The target was the bacterial small ribosomal subunit protein uS15, which normally binds ribosomal RNA. The site was a mostly helical face, with a patch of leucine and valine side chains bordered by lysines and arginines.

Target sequence: MSLDKGTKEEITKKFQLHEKDTGSADVQIAILTEHITELKEHLKRSPKDQNSRLALLKLVGQRRKLLEYLNSTDTERYKNLIARLNLRK

Starting minibinder, 64 residues: PSPAFRRWRDLVRDLAKLQPGIKPEDYDFDSEDDVLFVTLRIAEQDPKYKSALLKALMDYIAAQ

Structure prediction before any mutation:
């Protein structure tokens, strides 16, 4: 299950650091979070879908890698983003 | 937390102790996100546990 373009654009506008930001860690993490949510909901309906299980694990790993990068380079942005996305801590 | 989450978390935490390069103290095993991440790391680096880990994850998702 993939995230549609309109949803990605909405998330980008919401989390962009400035008007032309389309690829910052903040935007990428926000997009991954929505995609992870959609995959979890899909798996409730289709629990035997092995491709979606693998995709879920892949996206979670990607998001964690970006979160670790953000925390190491800008801890305050990291804390703000975690609060906005209701992630751990 | 649900019984399914505790079973998944406990499996992941126990297996993490056996994994080279994974330090269990770096993770919060009460956090679903951390348990998911460690699940991915173990499944990638130790294929013999992949099926058990995925089953525990799917049991948790089904119980939600």

All structures and outcomes here came from prediction, so real binding may differ.

In the starting design, the binder's second helix formed salt bridges from Glu32 to target Lys40, Asp33 to target Arg63, and Asp34 to target Arg64 and Arg88. Its Leu36, Phe37, Thr39 and Leu40 covered the target helix from Leu57 to Arg64. The binder's third helix added Leu57, Met58 and Ile61, which together reached target Leu43, Lys44, Arg53 and Leu57.

Every replacement below was in the binder. Each candidate was built on, and compared with, the best design up to that point, which I call the template.

## Candidate 1: Asp26Leu/Gln64Arg

If I had to sum up the prediction for Asp26Leu/Gln64Arg in a word, it'd be worse. Both positions lay in binder loops, with Asp26 grazing target Arg64 and Gln64 grazing target Lys44. The candidate could not be placed reliably on the target. Removing an acid and adding a base plausibly suited this positive surface poorly, and the starting design remained the template.

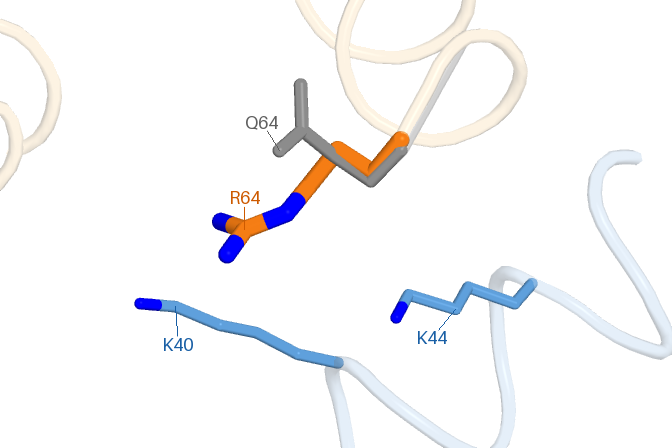
Gln64Arg laid onto the template's pose near target Lys40 and Lys44, with the old side chain gray, the new one orange and target residues blue. In every panel, a dashed line is a polar contact in that particular model; some don't hold up in repeat predictions, and the text doesn't count them.

## Candidate 2: Leu40Val/Gln64Tyr

Carrying Leu40Val/Gln64Tyr, the modelled complex appeared less stable than the template's. Binder Leu40 had rested on target Leu57, while Gln64 sat at the rim. Valine is less comfortable in a helix than leucine, but with no dependable pose I couldn't tell which replacement hurt.

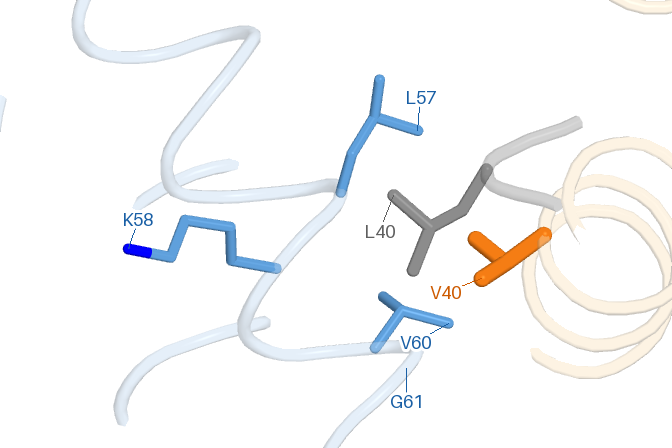
Leu40Val beside target Leu57, Lys58, Val60 and Gly61.

## Candidate 3: Asp34Met/Leu36Val

With Asp34Met/Leu36Val, the binder was predicted to bind less readily. Methionine has no charge to sustain Asp34's bridges to target Arg64 and Arg88, and valine has less reach than Leu36 toward target Val60. Either loss might explain why no clear binding arrangement emerged.

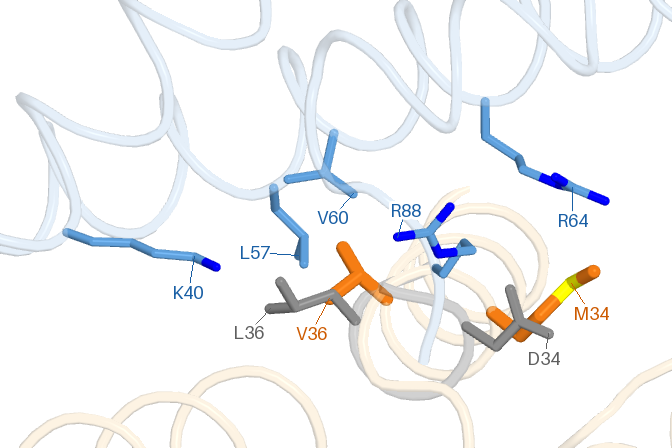
Asp34Met/Leu36Val with target Leu57, Val60, Arg64 and Arg88.

## Candidate 4: Glu32Phe/Lys50Arg

Glu32Phe/Lys50Arg probably impaired binding, going by the prediction. Binder Glu32 had paired with target Lys40, whereas binder Lys50 only brushed target Leu54. The new pose was uncertain. I suspected the lost salt bridge more than the exchange of one base for another, though the two weren't separated.

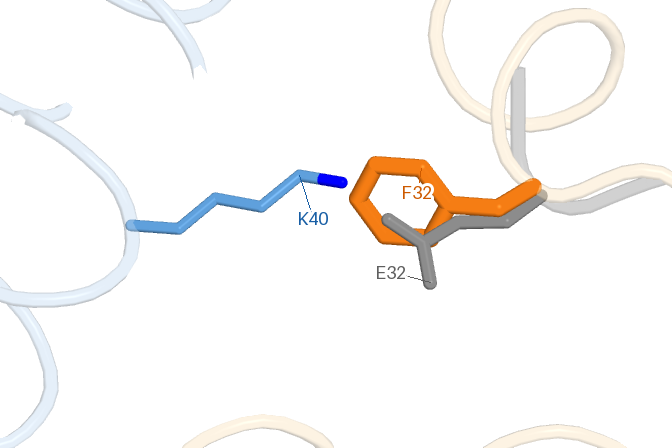
Glu32Phe overlaid on the template's pose beside target Lys40.

## Candidate 5: Phe37Tyr/Leu40Gly

My short verdict on the computed result for Phe37Tyr/Leu40Gly was far better. Tyr37 kept the old ring's contacts with target Gly61 and Arg64 and added target Val60. Gly40 only skimmed target Leu57, where leucine had packed. Elsewhere, binder Leu36 gained target Leu56, and binder Asp34 lost its bridge to target Arg88.

A glycine on a target helix leaves a shallow space that suits an aromatic ring, and removing bulk at binder position 40 may have let the helices settle together more comfortably. Neither replacement could be credited alone. Both were carried forward in the new template.

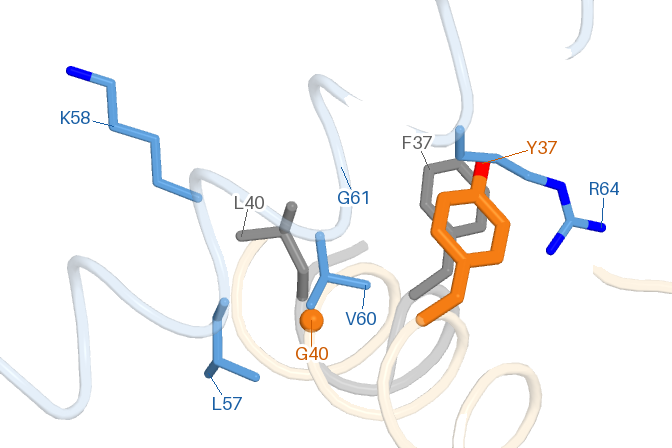
Phe37Tyr/Leu40Gly against target Leu57, Val60, Gly61 and Arg64.

## Candidate 6: Asp26Leu/Leu36Val

With Asp26Leu/Leu36Val, the predicted complex looked far less stable than the new template's. Binder Asp26 had made a backbone hydrogen bond with target Lys89, whereas Leu26 merely grazed target Arg64. Val36 still met target Val60 but lost target Leu56. Shorter reach, the missing hydrogen bond and the lost negative charge could all have contributed.

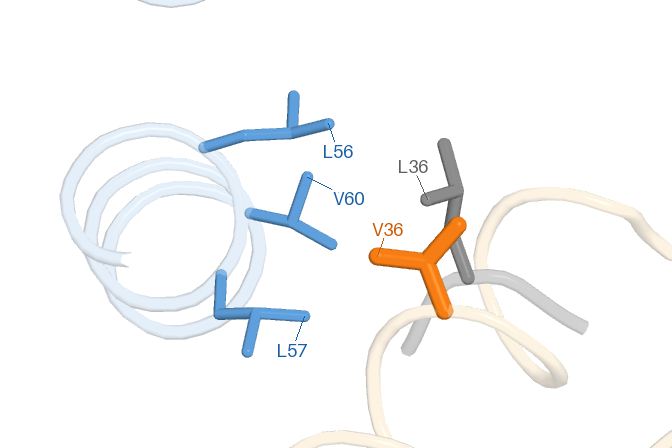
Leu36Val next to target Leu56, Leu57 and Val60.

## Candidate 7: Leu57Ile/Gln64Glu

Given Leu57Ile/Gln64Glu, the binder was expected to engage the target less readily. Binder Leu57 had lightly touched target Leu56 and Leu57, and isoleucine packed more fully against the latter. Glu64, like the glutamine before it, hardly met target Lys44. These contacts didn't explain the decline.

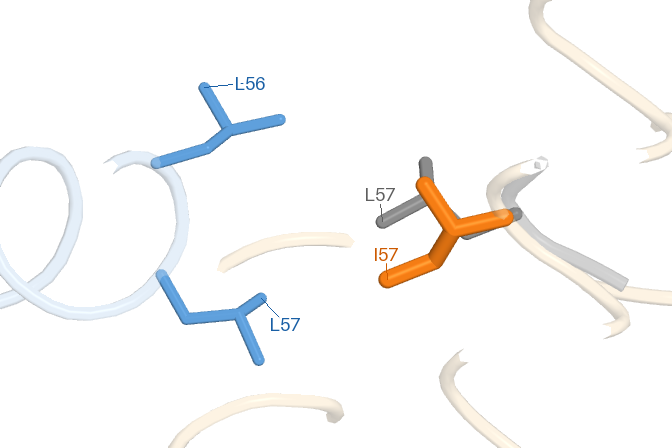
Binder Leu57Ile facing target Leu56 and Leu57.

## Candidate 8: Asp33Asn/Lys50His

Asp33Asn/Lys50His was predicted to impair binding severely. Binder Asp33 had bridged to target Arg63, and binder Lys50 had made only glancing contact with target Leu54. No trustworthy pose remained. Asparagine keeps roughly aspartate's shape without its charge, which suggested that the charge mattered, although the histidine could have contributed.

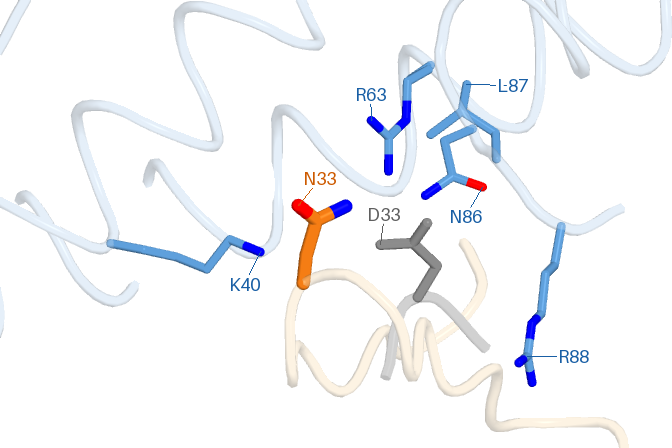
Asp33Asn laid onto the template's pose among target Lys40, Arg63 and Arg88.

## Candidate 9: Asp26Tyr/Asp33Val

Summed up briefly, the prediction for Asp26Tyr/Asp33Val was far worse. Both replacements removed acids, one involved in the backbone hydrogen bond with target Lys89 and the other paired with target Arg63. The binder's position became uncertain, perhaps because neither new side chain could balance that basic corner.

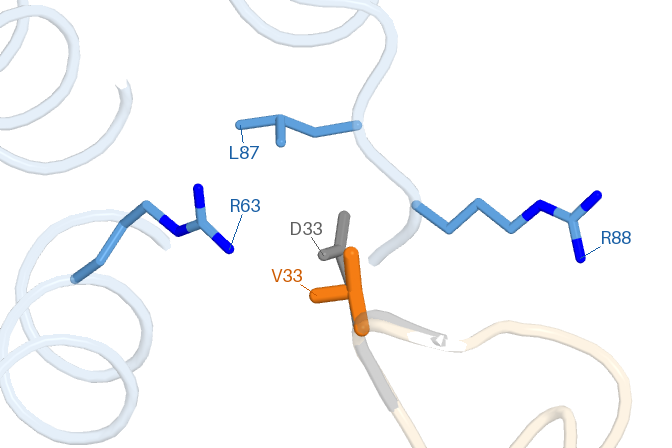
Asp33Val superimposed on the template's pose near target Arg63, Leu87 and Arg88.

## Candidate 10: Met58Trp/Gln64Asn

The computed complex carrying Met58Trp/Gln64Asn appeared less stable than the template's. Trp58 retained methionine's contacts with target Pro47 and Arg53 but lost target Leu43, while Asn64 stayed marginal at target Lys44. Binder Leu54 and Leu57 gained packing against the target's own Leu54 and Leu57, respectively, which apparently didn't compensate. The rigid indole may have fitted less well than a flexible methionine.

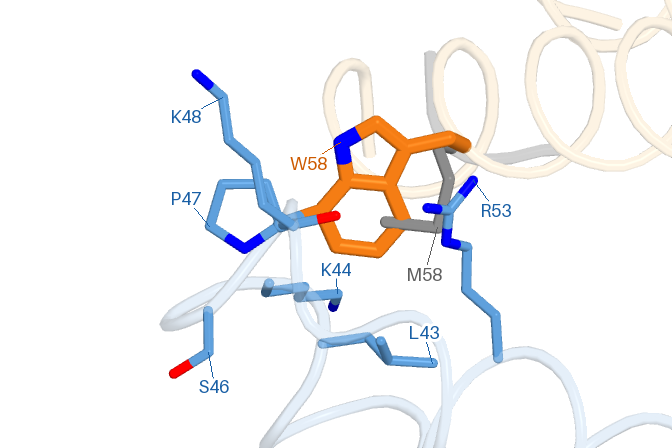
Met58Trp among target Leu43, Lys44, Pro47 and Arg53.

## Candidate 11: Asp34Gln/Tyr37Arg

After Asp34Gln/Tyr37Arg, the binder was predicted to bind much less readily. Both original residues had engaged target Arg64, Asp34 through its charge and Tyr37 through packing. Neutralizing one and making the other positive could have turned attraction into repulsion, though there was no reliable pose to check.

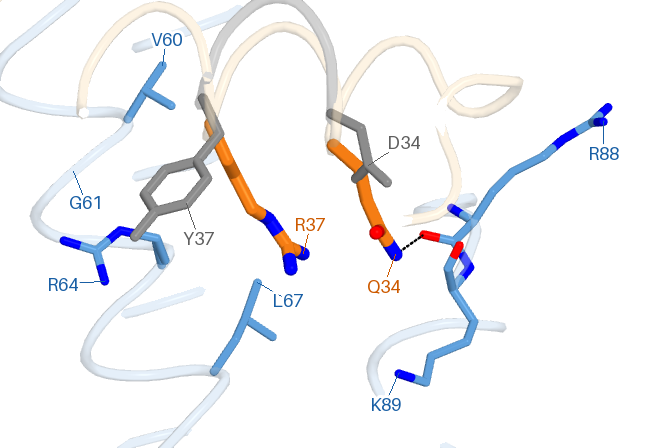
Asp34Gln/Tyr37Arg with target Val60, Gly61, Arg64 and Arg88.

## Candidate 12: Met58Val/Ile61Asn

Met58Val/Ile61Asn probably weakened binding greatly, as modelled. Binder Met58 and Ile61 had shared target Leu43, with Ile61 also lying against target Lys44. The candidate found no convincing placement. A polar asparagine would cover a leucine poorly, and the branched valine may have unsettled the third helix.

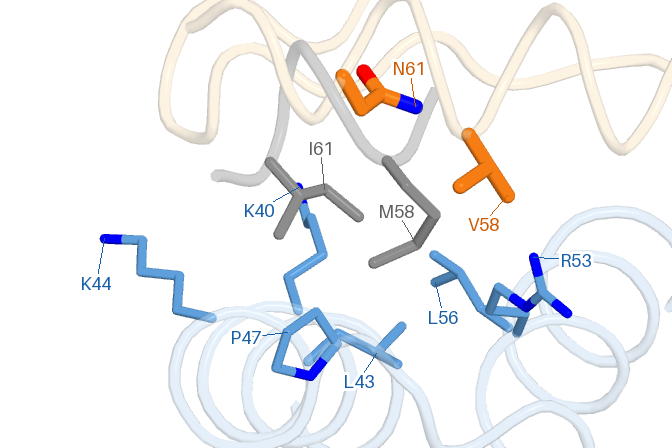
Met58Val/Ile61Asn on the template's pose beside target Leu43, Lys44, Pro47 and Arg53.

## Candidate 13: Ser31Pro/Glu32Thr

If I had two words for the expected effect of Ser31Pro/Glu32Thr, they'd be much worse. Binder Ser31, just ahead of the second helix, had contacted target Arg88, and Glu32 had bridged to target Lys40. Proline might have disturbed the start of that helix, and threonine lacks glutamate's reach and charge. The resulting pose was too doubtful to distinguish these ideas.

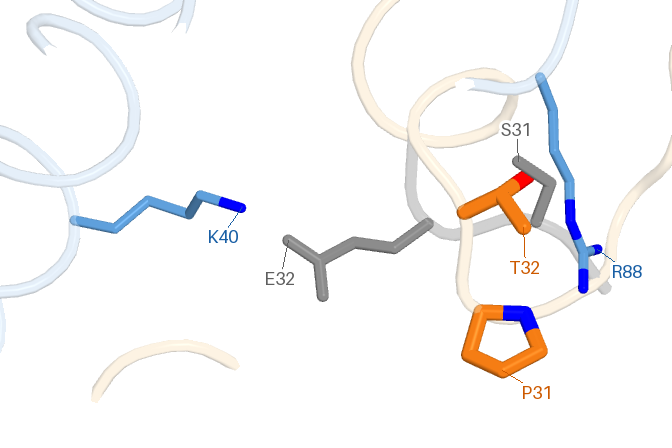
Ser31Pro/Glu32Thr overlaid on the template's pose with target Lys40 and Arg88.

## Candidate 14: Leu36Ile/Tyr37Lys

Bearing Leu36Ile/Tyr37Lys, the modelled complex seemed far less stable than the template's. The original pair had covered target Leu56, Val60, Gly61 and Arg64, and no well-defined interface survived. Lysine presumably brought a positive charge close to target Arg64, while isoleucine's different branching may have spoiled the neighbouring fit.

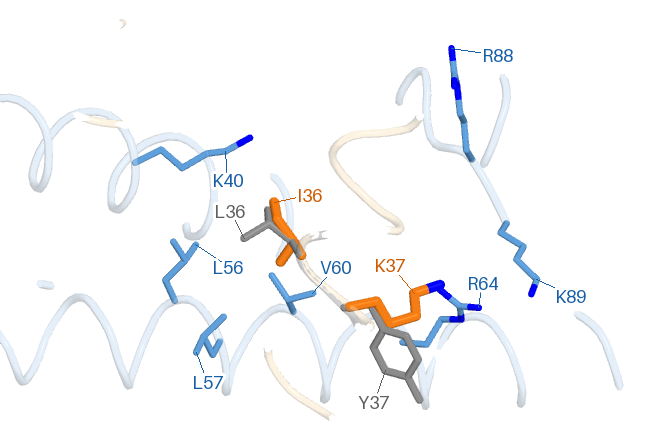
Leu36Ile/Tyr37Lys laid onto the template's pose near target Leu56, Val60 and Arg64.

## Candidate 15: Glu32Gln/Gly40Leu

With Glu32Gln/Gly40Leu, the binder was computed to bind far less readily. Gln32 lost the bridge to target Lys40 and found no lasting partner. Leu40 packed against target Leu56 and Leu57, binder Tyr37 gained target Leu57, and binder Asp26 gained a backbone hydrogen bond with target Arg64.

On the third helix, binder Leu54 picked up target Arg53 as Met58 lost it, and binder Ile61 came off target Leu43. The restored bulk may have shifted the binder's seating, but the missing charge was also a plausible cause.

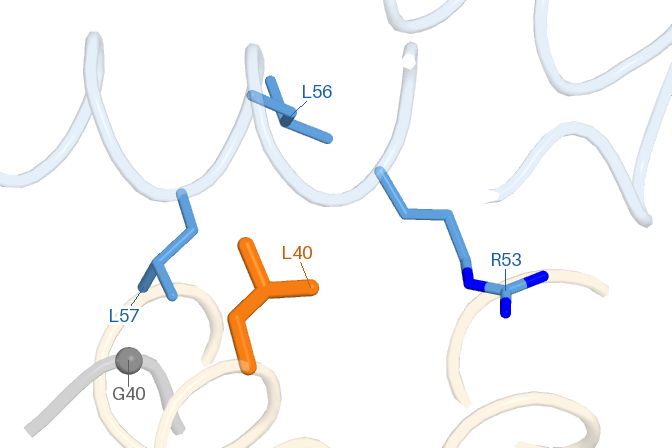
Gly40Leu against target Arg53, Leu56 and Leu57.

## Candidate 16: Asp33Thr/Asp34Glu

Asp33Thr/Asp34Glu likely impaired binding badly, according to the prediction. The two aspartates had paired with target Arg63 and Arg64, respectively. Threonine removed one charge and glutamate put the other on a longer arm. Either might have disrupted the pairing, and the binder could no longer be positioned with confidence.

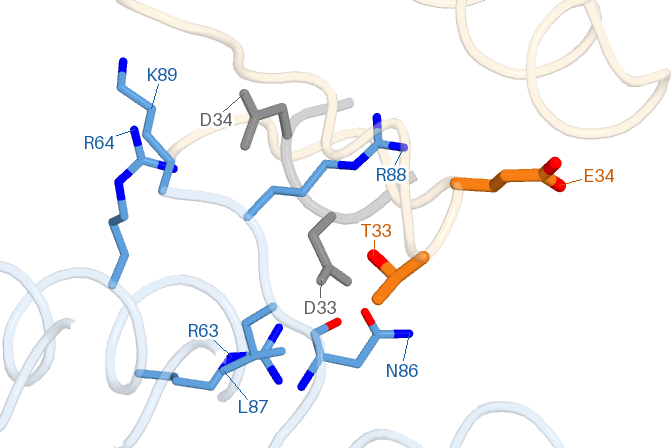
Asp33Thr/Asp34Glu on the template's pose with target Arg63, Arg64, Arg88 and Lys89.

## Candidate 17: Leu57Ser/Gln64Trp

In short, Leu57Ser/Gln64Trp was predicted to be far worse. Both original residues had touched the target only lightly, so their contacts hardly explained the loss of a credible pose. Serine might have weakened the binder's third helix, or tryptophan might have crowded the rim near target Lys44.

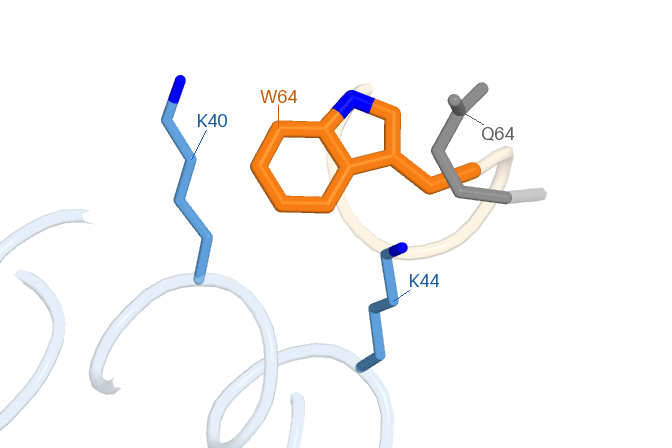
Gln64Trp near target Lys40 and Lys44.

## Candidate 18: Met58Gly/Ile61Met

Carrying Met58Gly/Ile61Met, the predicted complex appeared more stable than the template's. Gly58 gave up target Leu43 and only brushed target Pro47 and Arg53. Met61 held on to target Leu43 but not Lys44. Meanwhile, binder Leu54 gained packing against target Arg53 and Leu54, plus a backbone hydrogen bond with that arginine.

My reading was that removing a side chain let the third helix sit closer, while the flexible Met61 kept target Leu43 covered. The two replacements were tested only together, and both were kept.

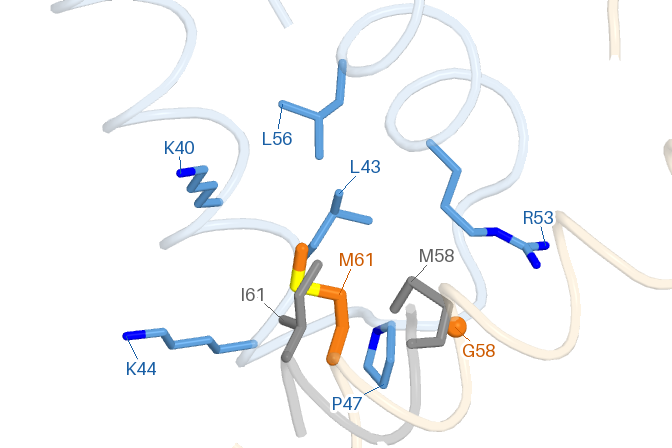
Met58Gly/Ile61Met with target Leu43, Lys44, Pro47 and Arg53.

## What the predictions favored

The best design overall was candidate 18, carrying Phe37Tyr/Leu40Gly/Met58Gly/Ile61Met. It had a confidently modelled interface and was predicted to bind far better than the start.

Final sequence: PSPAFRRWRDLVRDLAKLQPGIKPEDYDFDSEDDVLYVTGRIAEQDPKYKSALLKALGDYMAAQ

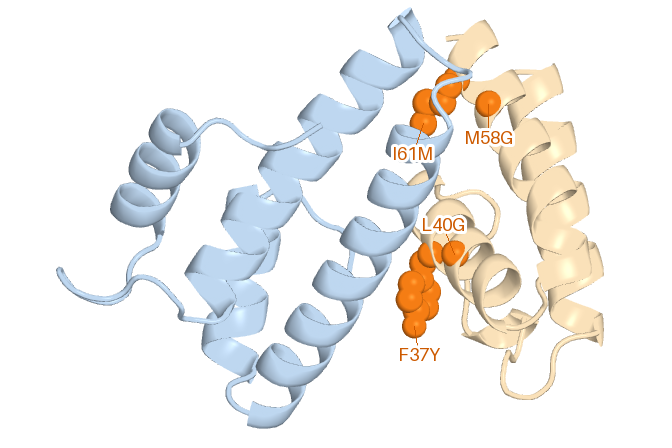
The whole final complex, with the target pale blue, the binder pale orange and the side chains that differ from the start as orange spheres.

Because replacements always came in pairs, the preferences at single positions remained inferences. The predictions favored an acidic run on the binder's second helix. In the final design, Glu32 paired with target Lys40, Asp33 with target Lys40 and Arg63, and Asp34 with target Arg64 and Lys89. Every candidate that altered one of these acids fared worse.

Beside the acids, they favored leucine at binder position 36, spanning target Leu56 and Val60, and an aromatic ring at 37, lying over target Gly61 and Arg64. Binder Thr39 and Leu57 covered target Leu57, binder Leu54 sat against target Gln50, Arg53 and Leu54, and a nonpolar side chain at binder position 61 covered target Leu43. Glycine at binder positions 40 and 58 each accompanied an improvement, which suggested that these spots were best kept small so that their neighbours could pack.

The changes to avoid, on these predictions, were neutralizing the binder's acids, putting a positive charge at 37, using valine or isoleucine at 36, adding bulk at 40 or 58, and making 57 or 61 polar.